# Fitting a nanobody to an acidic patch on a DUF222 protein

Burying an acidic side chain costs it its water, so a binder has to offer something in return. That is the problem at this site on a DUF222 domain-containing protein from Actinomycetes, where glutamates and aspartates mingle with leucines and small polar residues across helices and a loop.

Target sequence: MDHDPQITFLRARIAEAEQRARACGPVPWVDTVPCAVHVDPAAIRDNKLAYGHLGYVAGTHRGELGDAYRAHIAHFSPKRMLDEINAKRQIIEHCVETIASLDPGEPADRASITDLTVPLRLLALPDADHPDYREEWRL

Starting nanobody (VHH): QVQLQESGGGLVQPGGSLRLSCAASGFTSGRYTLRWYRQAPGEEREFVAFIIISTGFTNYADSVKGRFTISRDNGKNTLYLQMNSLKPEDTAVYFCVAMDKKKNKSWGQGTQVTVSS

Predicted complex (target, then binder):
């Protein structure tokens, strides 16, 4: 199971996403200042880390489109991404552990193994452009 | 050595309910799947339900879905099969089965369930 190419692929994509998020500091972002995204001030106090310029992350334009960008960027903070990654990891590991406990020689187990691949195939879809992606995983 | 002891079988009228129990010992949590099989007279053994101890994943034979519920008691290594809306076709000896990581099965002695008007 751990040597299955699909599981290897999923774990690699998750590790890459986790590394990117942790490099930013695993903190929430806020959009409370016009045209800017900042680290949540509470996270600065609690972590005792020096974030440059009171935690400035990015600037956005004025106007409706700029406001939409700002809200979107702030929502998908490193903390948010790590929470989503943790949920994805738990789904993958649940499927892997359950499949490892089944017997492909039992007809009822084969049906369950097939059903348990569906969440794995769905989780792989966002990375379908990756060179290691295999088209047989597509639903 | 895995030991399995079934109980809770008996005679019940159609539409009735029974709860089977299987006391299981001699294995570690997460190393076995626990299963119910049944065998009617003159028939082959038939899969009924399983539960994966480590993840709680369950599945059922189509003939019992929505009527039977498999569960376990984590603290006592006891497997249960709640059987509702029983039909004469459910009449069989019910076996508790443990399957290890090498896919070897250990069978209990069985408990008789008879559904008859």
């Amino acid at each position: 199971m751990d040597h299955d190419p699909q599981i290897t692929f999923l774990r690699a994509r998750i590790a890459e996403a986790e590394q990117r998020a942790r490099a930013c500091g695993p903190v929430p972002w806020v959009d409370t200042v016009p045209c800017a995204v900042h680290v949540d001030p509470a996270a600065i106090r609690d972590n005792k880390l020096a974030y440059g310029h009171l935690g400035y992350v990015a600037g956005t334009h004025r106007g409706e489109l700029g406001d939409a960008y700002r809200a979107h960027i702030a929502h998908f903070s490193p903390k948010r991404m790590l929470d989503e990654i943790n949920a994805k990891r738990q789904i993958i590991e649940h499927c892997v552990e359950t499949i490892a406990s089944l017997d492909p020689g039992e007809p009822a187990d084969r049906a369950s193994i097939t059903d348990l691949t569906v969440p794995l195939r769905l989780l792989a879809l966002p990375d379908a452009d990756h060179p290691d992606y295999r088209e047989e995983w597509r639903l | 050595q895995v030991q399995l002891q079934e109980s809770g079988g008996g005679l019940v009228q159609p539409g009735g309910s029974l709860r089977l129990s299987c006391a299981a010992s001699g294995f570690t949590s997460g190393r076995y799947t626990l299963r119910w099989y049944r065998q009617a007279p003159g028939e082959e053994r038939e899969f009924v339900a399983f539960i994966i101890i480590s993840t709680g994943f369950t599945n059922y034979a189509d003939s019992v879905k929505g009527r039977f519920t498999i569960s376990r008691d984590n603290g006592k290594n006891t497997l249960y099969l709640q059987m509702n809306s029983l039909k004469p076709e459910d009449t069989a000896v019910y076996f508790c089965v443990a399957m290890d990581k090498k896919k070897n099965k250990s069978w209990g002695q069985g408990t008789q369930v008879t559904v008859s008007s």

The structures and binding effects here are all computed predictions, not measurements. Numbering is sequential along each chain, with no antibody scheme, and CDR1 to CDR3 are the nanobody's binding loops. Each variant mutates the running best binder, and only improvements are carried forward.

## 1. K105F

Binder Lys105, in CDR3, forms a salt bridge with target Glu106. Is K105F likely to make the binder stickier?

Result: No, predicted binding is about unchanged. Phenylalanine rests against the same glutamate, perhaps making up for the lost charge pair.

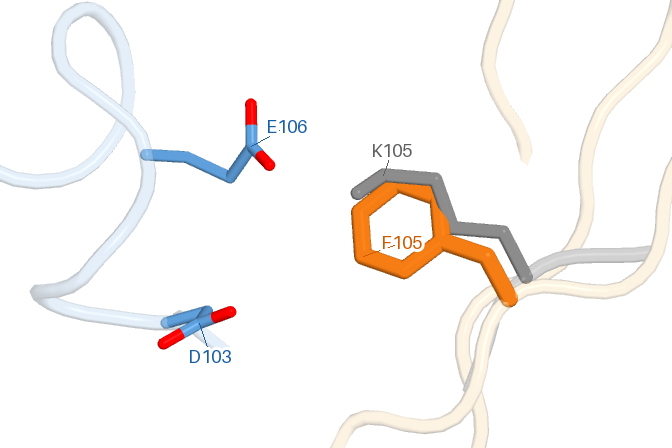
K105F near target Asp103 and Glu106, with the old side chain gray, the new one orange and target residues blue. In every panel, a dashed line is a polar contact in that particular model; the discussion ignores those that don't recur across predictions.

## 2. Y32V+N104E

Neither binder Tyr32 (CDR1) nor Asn104 (CDR3) steadily touches the target. Is Y32V+N104E harmful or helpful to the complex?

Result: Helpful, by prediction, and both mutations join the running best. Neither new residue makes steady contact, though binder Ser54 now leans against target Glu97. The contacts don't explain the gain or show which mutation is responsible.

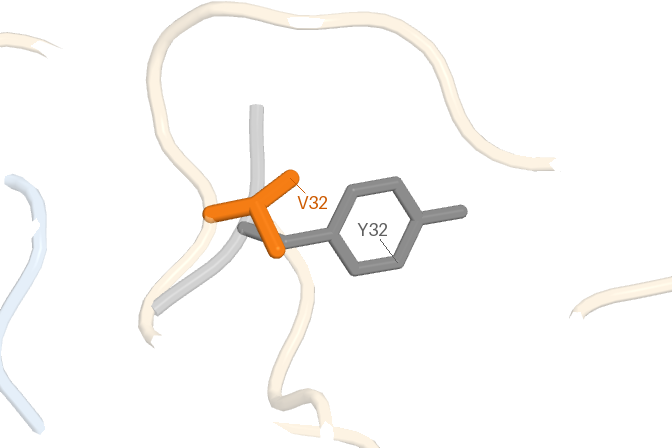
Y32V, with no target residue close enough to draw.

## 3. F50Y

Binder Phe50, in CDR2, lies against target Leu102 and Asp109. How would F50Y change the interaction?

Result: It likely wouldn't. Tyrosine keeps the leucine contact and hydrogen-bonds to target Ser112, which may only repay the cost of taking its hydroxyl out of water.

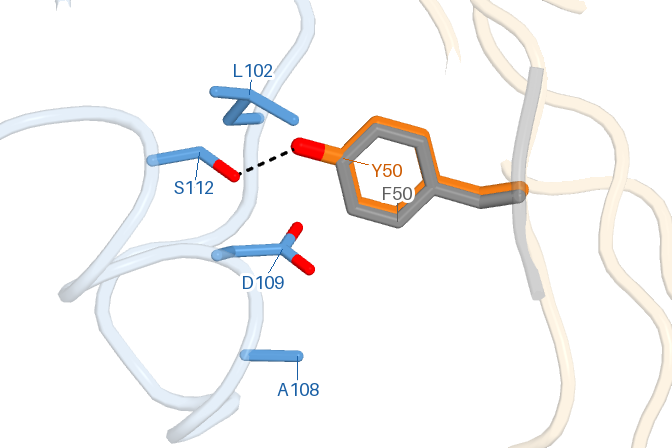
F50Y among target Leu102, Ala108, Asp109 and Ser112.

## 4. K103H

In CDR3, binder Lys103 hydrogen-bonds to the backbone of target Ala100 and Leu102, and touches target Leu102 and Asp103. Would you keep K103H or drop it?

Result: Either way; modelled binding holds level, so lysine stays. Histidine keeps the backbone bond to target Leu102 and bonds to target Asp103, apparently an even trade.

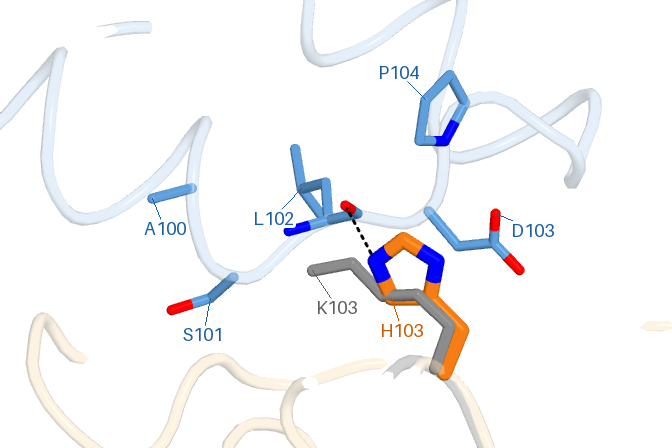
K103H beside the target stretch from Ala100 to Pro104.

## 5. S54R

Binder Ser54, in CDR2, touches and hydrogen-bonds to target Glu97. Does S54R bring stronger binding than the running best?

Result: No, computed binding roughly matches it. Arginine forms a salt bridge with that glutamate, but immobilizing a long, flexible side chain may cancel the benefit.

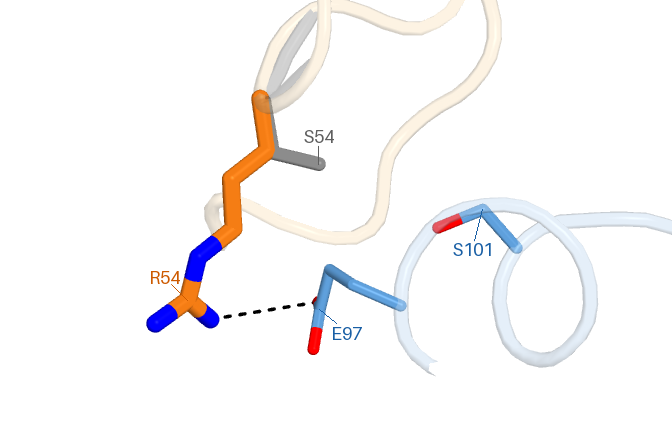
S54R with target Glu97 and Ser101.

## 6. R35I

Binder Arg35, in CDR1, makes a salt bridge with target Asp109. Would R35I tighten or loosen the grip?

Result: Loosen it greatly, the prediction says. No reliable bound arrangement emerges, so the new contacts are unknown. Isoleucine cannot pair with the aspartate, and a greasy group probably suits this acidic spot poorly.

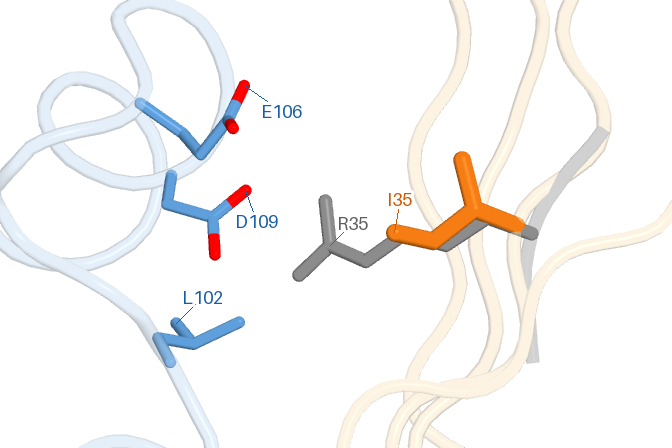
R35I laid onto the earlier design's pose, near target Leu102, Glu106 and Asp109.

## 7. R35H+F57Q

Binder Arg35 pairs with target Asp109, while binder Phe57, in CDR2, covers target Thr98, Ser112 and Leu116. Is R35H+F57Q likely to make the binder stickier?

Result: No, likely far less sticky. The binder cannot be placed with confidence. Losing the charge pair, the aromatic cover or both could be the cause.

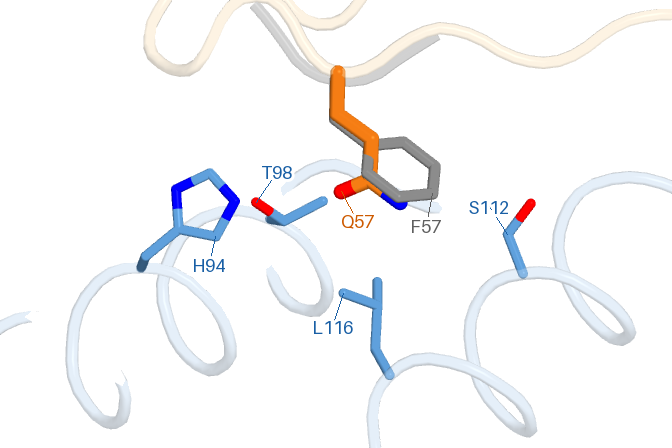
F57Q laid onto the earlier design's pose, near target His94, Thr98, Ser112 and Leu116.

## 8. N59V

Binder Asn59, in CDR2, hydrogen-bonds to target Ser112. Is N59V harmful or helpful to the complex?

Result: Very harmful, as modelled. Valine only grazes the serine, and other contacts go, including binder Thr55's hydrogen bond to target Thr98. Its branched, nonpolar shape may unsettle the surrounding interface.

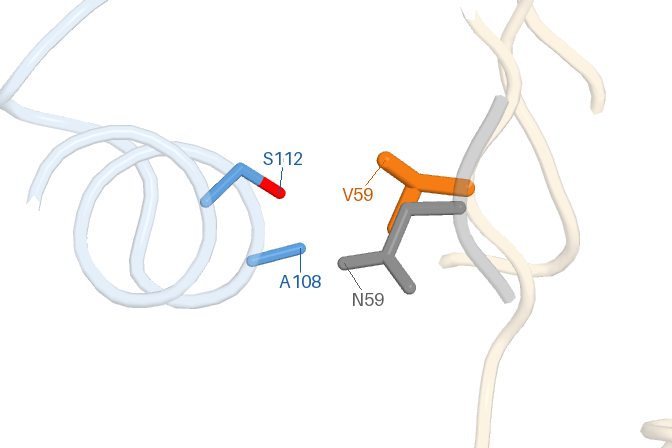
N59V beside target Ala108 and Ser112.

## 9. F50S

The ring of binder Phe50 meets target Leu102 and Asp109. How would F50S change the interaction?

Result: It likely wouldn't. Serine scarcely reaches the aspartate, and binder Lys105 loses its salt bridge to target Glu106. A new hydrogen bond from binder Asn59 to target Asp109 may compensate.

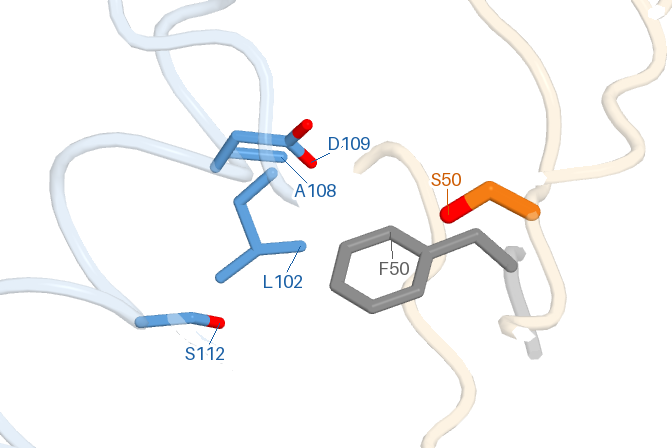
F50S among target Leu102, Ala108, Asp109 and Ser112.

## 10. R31K+R35S

In the running best's CDR1, Arg31 touches and forms a salt bridge with target Glu97, while binder Arg35 pairs with target Asp109. Would you keep R31K+R35S or drop it?

Result: Drop it; predicted binding suffers. Neither replacement holds a steady contact, and binder Tyr37 loses its hydrogen bond to target Glu106. This variant alone cannot divide the blame.

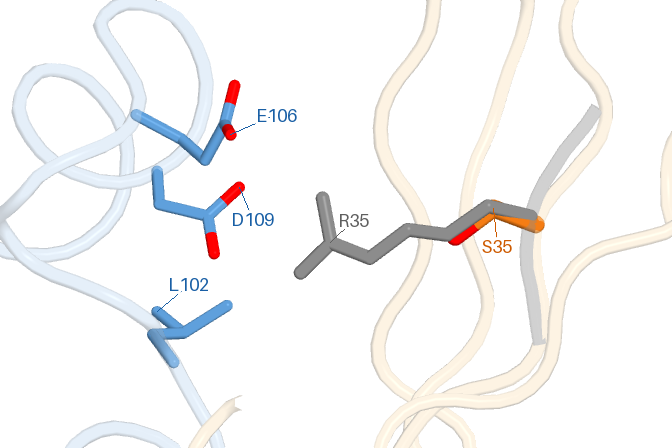
R35S, from the double mutation, near target Leu102, Glu106 and Asp109.

## 11. R35S

Here only binder Arg35, the partner of target Asp109, changes. Does R35S bring stronger binding than the running best?

Result: No, computed binding weakens. Serine makes no lasting contact, and binder Tyr37 again lets go of target Glu106. This mutation is enough to do harm, probably by leaving the aspartate without a positive partner.

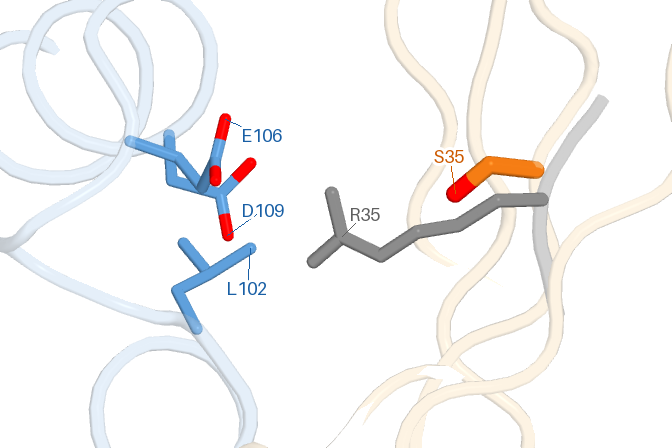
R35S alone, near target Leu102, Glu106 and Asp109.

## 12. R31I

Binder Arg31 lies against target Glu97 in a salt bridge. Would R31I tighten or loosen the grip?

Result: Tighten it, by prediction, and R31I joins the running best. Isoleucine has no steady target contact, while binder Lys105 gains packing against target Glu106. The old salt bridge seems dispensable, but the contacts leave the gain largely unexplained.

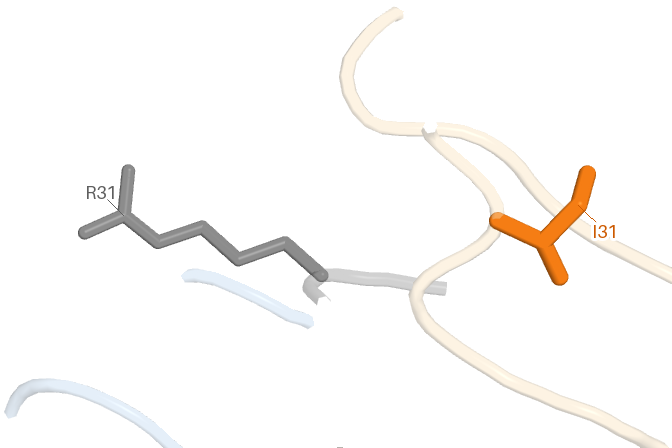
R31I, with the old binder laid onto the new pose and no target residue close enough to draw.

## 13. R35K

Binder Arg35 still pairs with target Asp109. Is R35K likely to make the binder stickier?

Result: No, likely unchanged. Lysine preserves the salt bridge. Set beside the isoleucine and serine variants, this suggests that positive charge is what matters here.

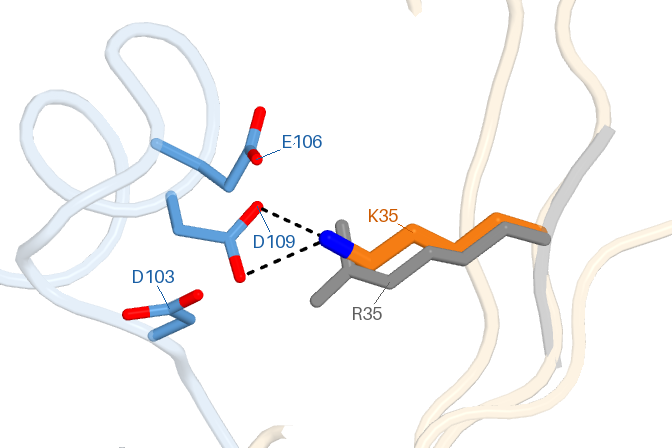
R35K with target Asp103, Glu106 and Asp109.

## 14. I52G

Binder Ile52, in CDR2, nestles against target Ser101 and Leu102. Is I52G harmful or helpful to the complex?

Result: Harmful, as modelled. Glycine loses those contacts, and binder Thr55 no longer hydrogen-bonds to target Thr98. Removing the side chain probably leaves a gap and a floppier loop.

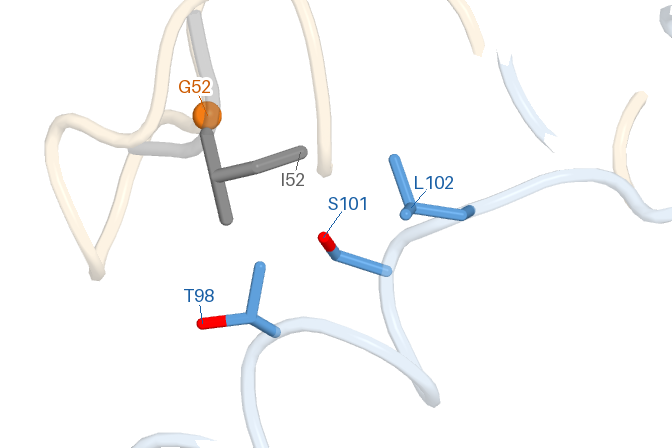
I52G facing target Thr98, Ser101 and Leu102.

## 15. M99Q

Binder Met99, in CDR3, rests on target Leu102 and Asp103. How would M99Q change the interaction?

Result: It likely wouldn't. Glutamine gives up the leucine but touches and hydrogen-bonds to target Asp103, which loses a salt bridge with binder Lys105. The changes plausibly cancel.

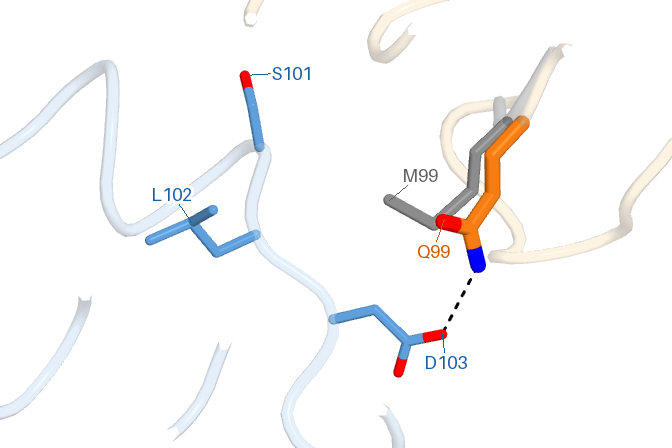
M99Q beside target Ser101, Leu102 and Asp103.

## 16. N59G

Binder Asn59 shares a hydrogen bond with target Ser112. Would you keep N59G or drop it?

Result: Either way; expected binding hardly shifts, so asparagine stays. Glycine makes no steady contact, which implies that the bond is optional. Valine's earlier penalty more likely comes from its shape or greasiness.

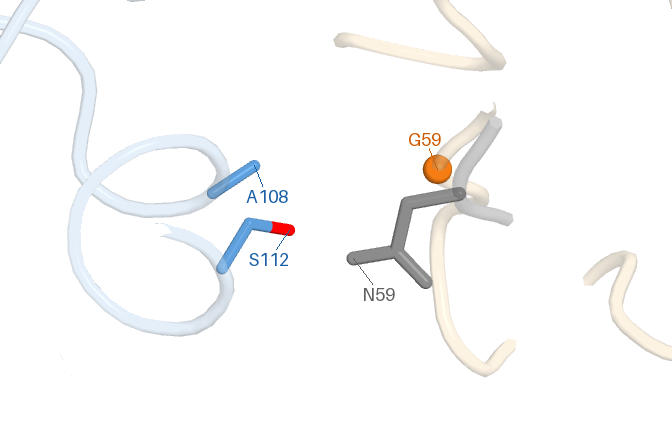
N59G beside target Ala108 and Ser112.

## 17. F50W

Binder Phe50 sits against target Leu102 and Asp109. Does F50W bring stronger binding than the running best?

Result: No, predicted binding weakens. Tryptophan touches target Leu102 and Ser112 and hydrogen-bonds to target Asp109, yet binder Thr55 loses its packing against target Glu97 and its bond to target Thr98. The larger ring may nudge CDR2 out of place.

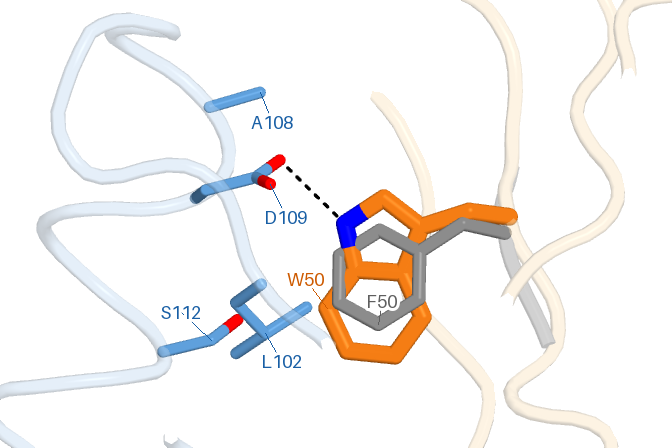
F50W among target Leu102, Ala108, Asp109 and Ser112.

## 18. I52V

Binder Ile52 contacts target Ser101 and Leu102. Would I52V tighten or loosen the grip?

Result: Tighten it, as computed, and I52V joins the running best. Valine, one carbon smaller, settles against target Thr98 and Ser101. It may fit more comfortably while still filling space that glycine leaves empty.

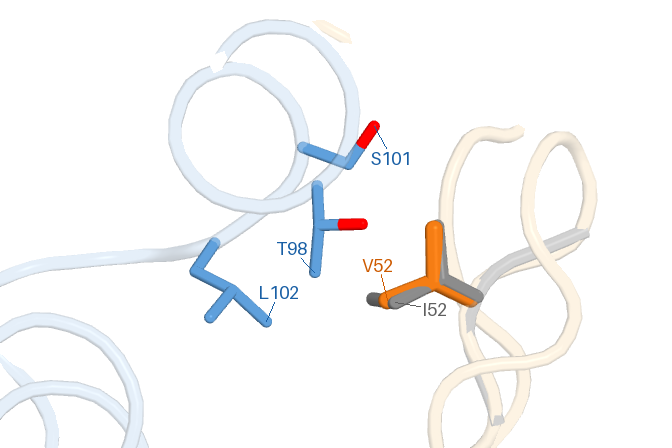
I52V facing target Thr98, Ser101 and Leu102.

## What this target wants

The overall best design carries R31I+Y32V+I52V+N104E. It is predicted to bind far better than the start, with a confidently modelled interface in which binder Val32 now touches target Ser101.

Final sequence: QVQLQESGGGLVQPGGSLRLSCAASGFTSGIVTLRWYRQAPGEEREFVAFIVISTGFTNYADSVKGRFTISRDNGKNTLYLQMNSLKPEDTAVYFCVAMDKKKEKSWGQGTQVTVSS

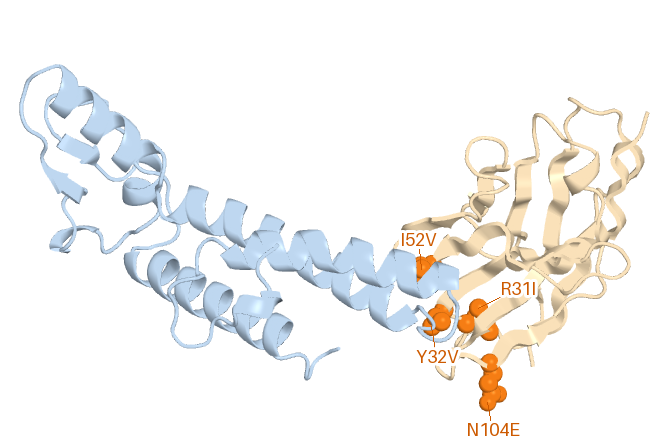
The final complex, with the target pale blue, the binder pale orange and side chains that differ from the start as orange spheres.

Most clearly, the predictions favor a long, positive side chain, arginine or lysine, at binder position 35, opposite target Asp109. Other charge pairs seem to matter less: one can be added at binder position 54 or removed at 105 with little effect, and position 31 fares better with isoleucine. Binder Val32 and Glu104 are favored as a pair, with their separate roles unknown.

In CDR2, the predictions favor a compact hydrophobic residue at position 52, with valine ahead of isoleucine. Binder position 50 accepts phenylalanine, tyrosine or serine, and 59 accepts asparagine or glycine. In CDR3, methionine or glutamine at 99 and lysine or histidine at 103 suit the target loop around Leu102 and Asp103.

Binder Thr55 and Phe57 cover the helical surface around target Thr98, while the binder's framework residues Tyr37 and Phe47 meet target Glu106 and Ala108, respectively. None is mutated alone, so keeping them is the cautious choice.

The predictions disfavor losing the charge at binder position 35, and placing glycine at 52, tryptophan at 50 or valine at 59. They favor a binder that pairs with target Asp109 and fits CDR2 against the helices without gaps or crowding.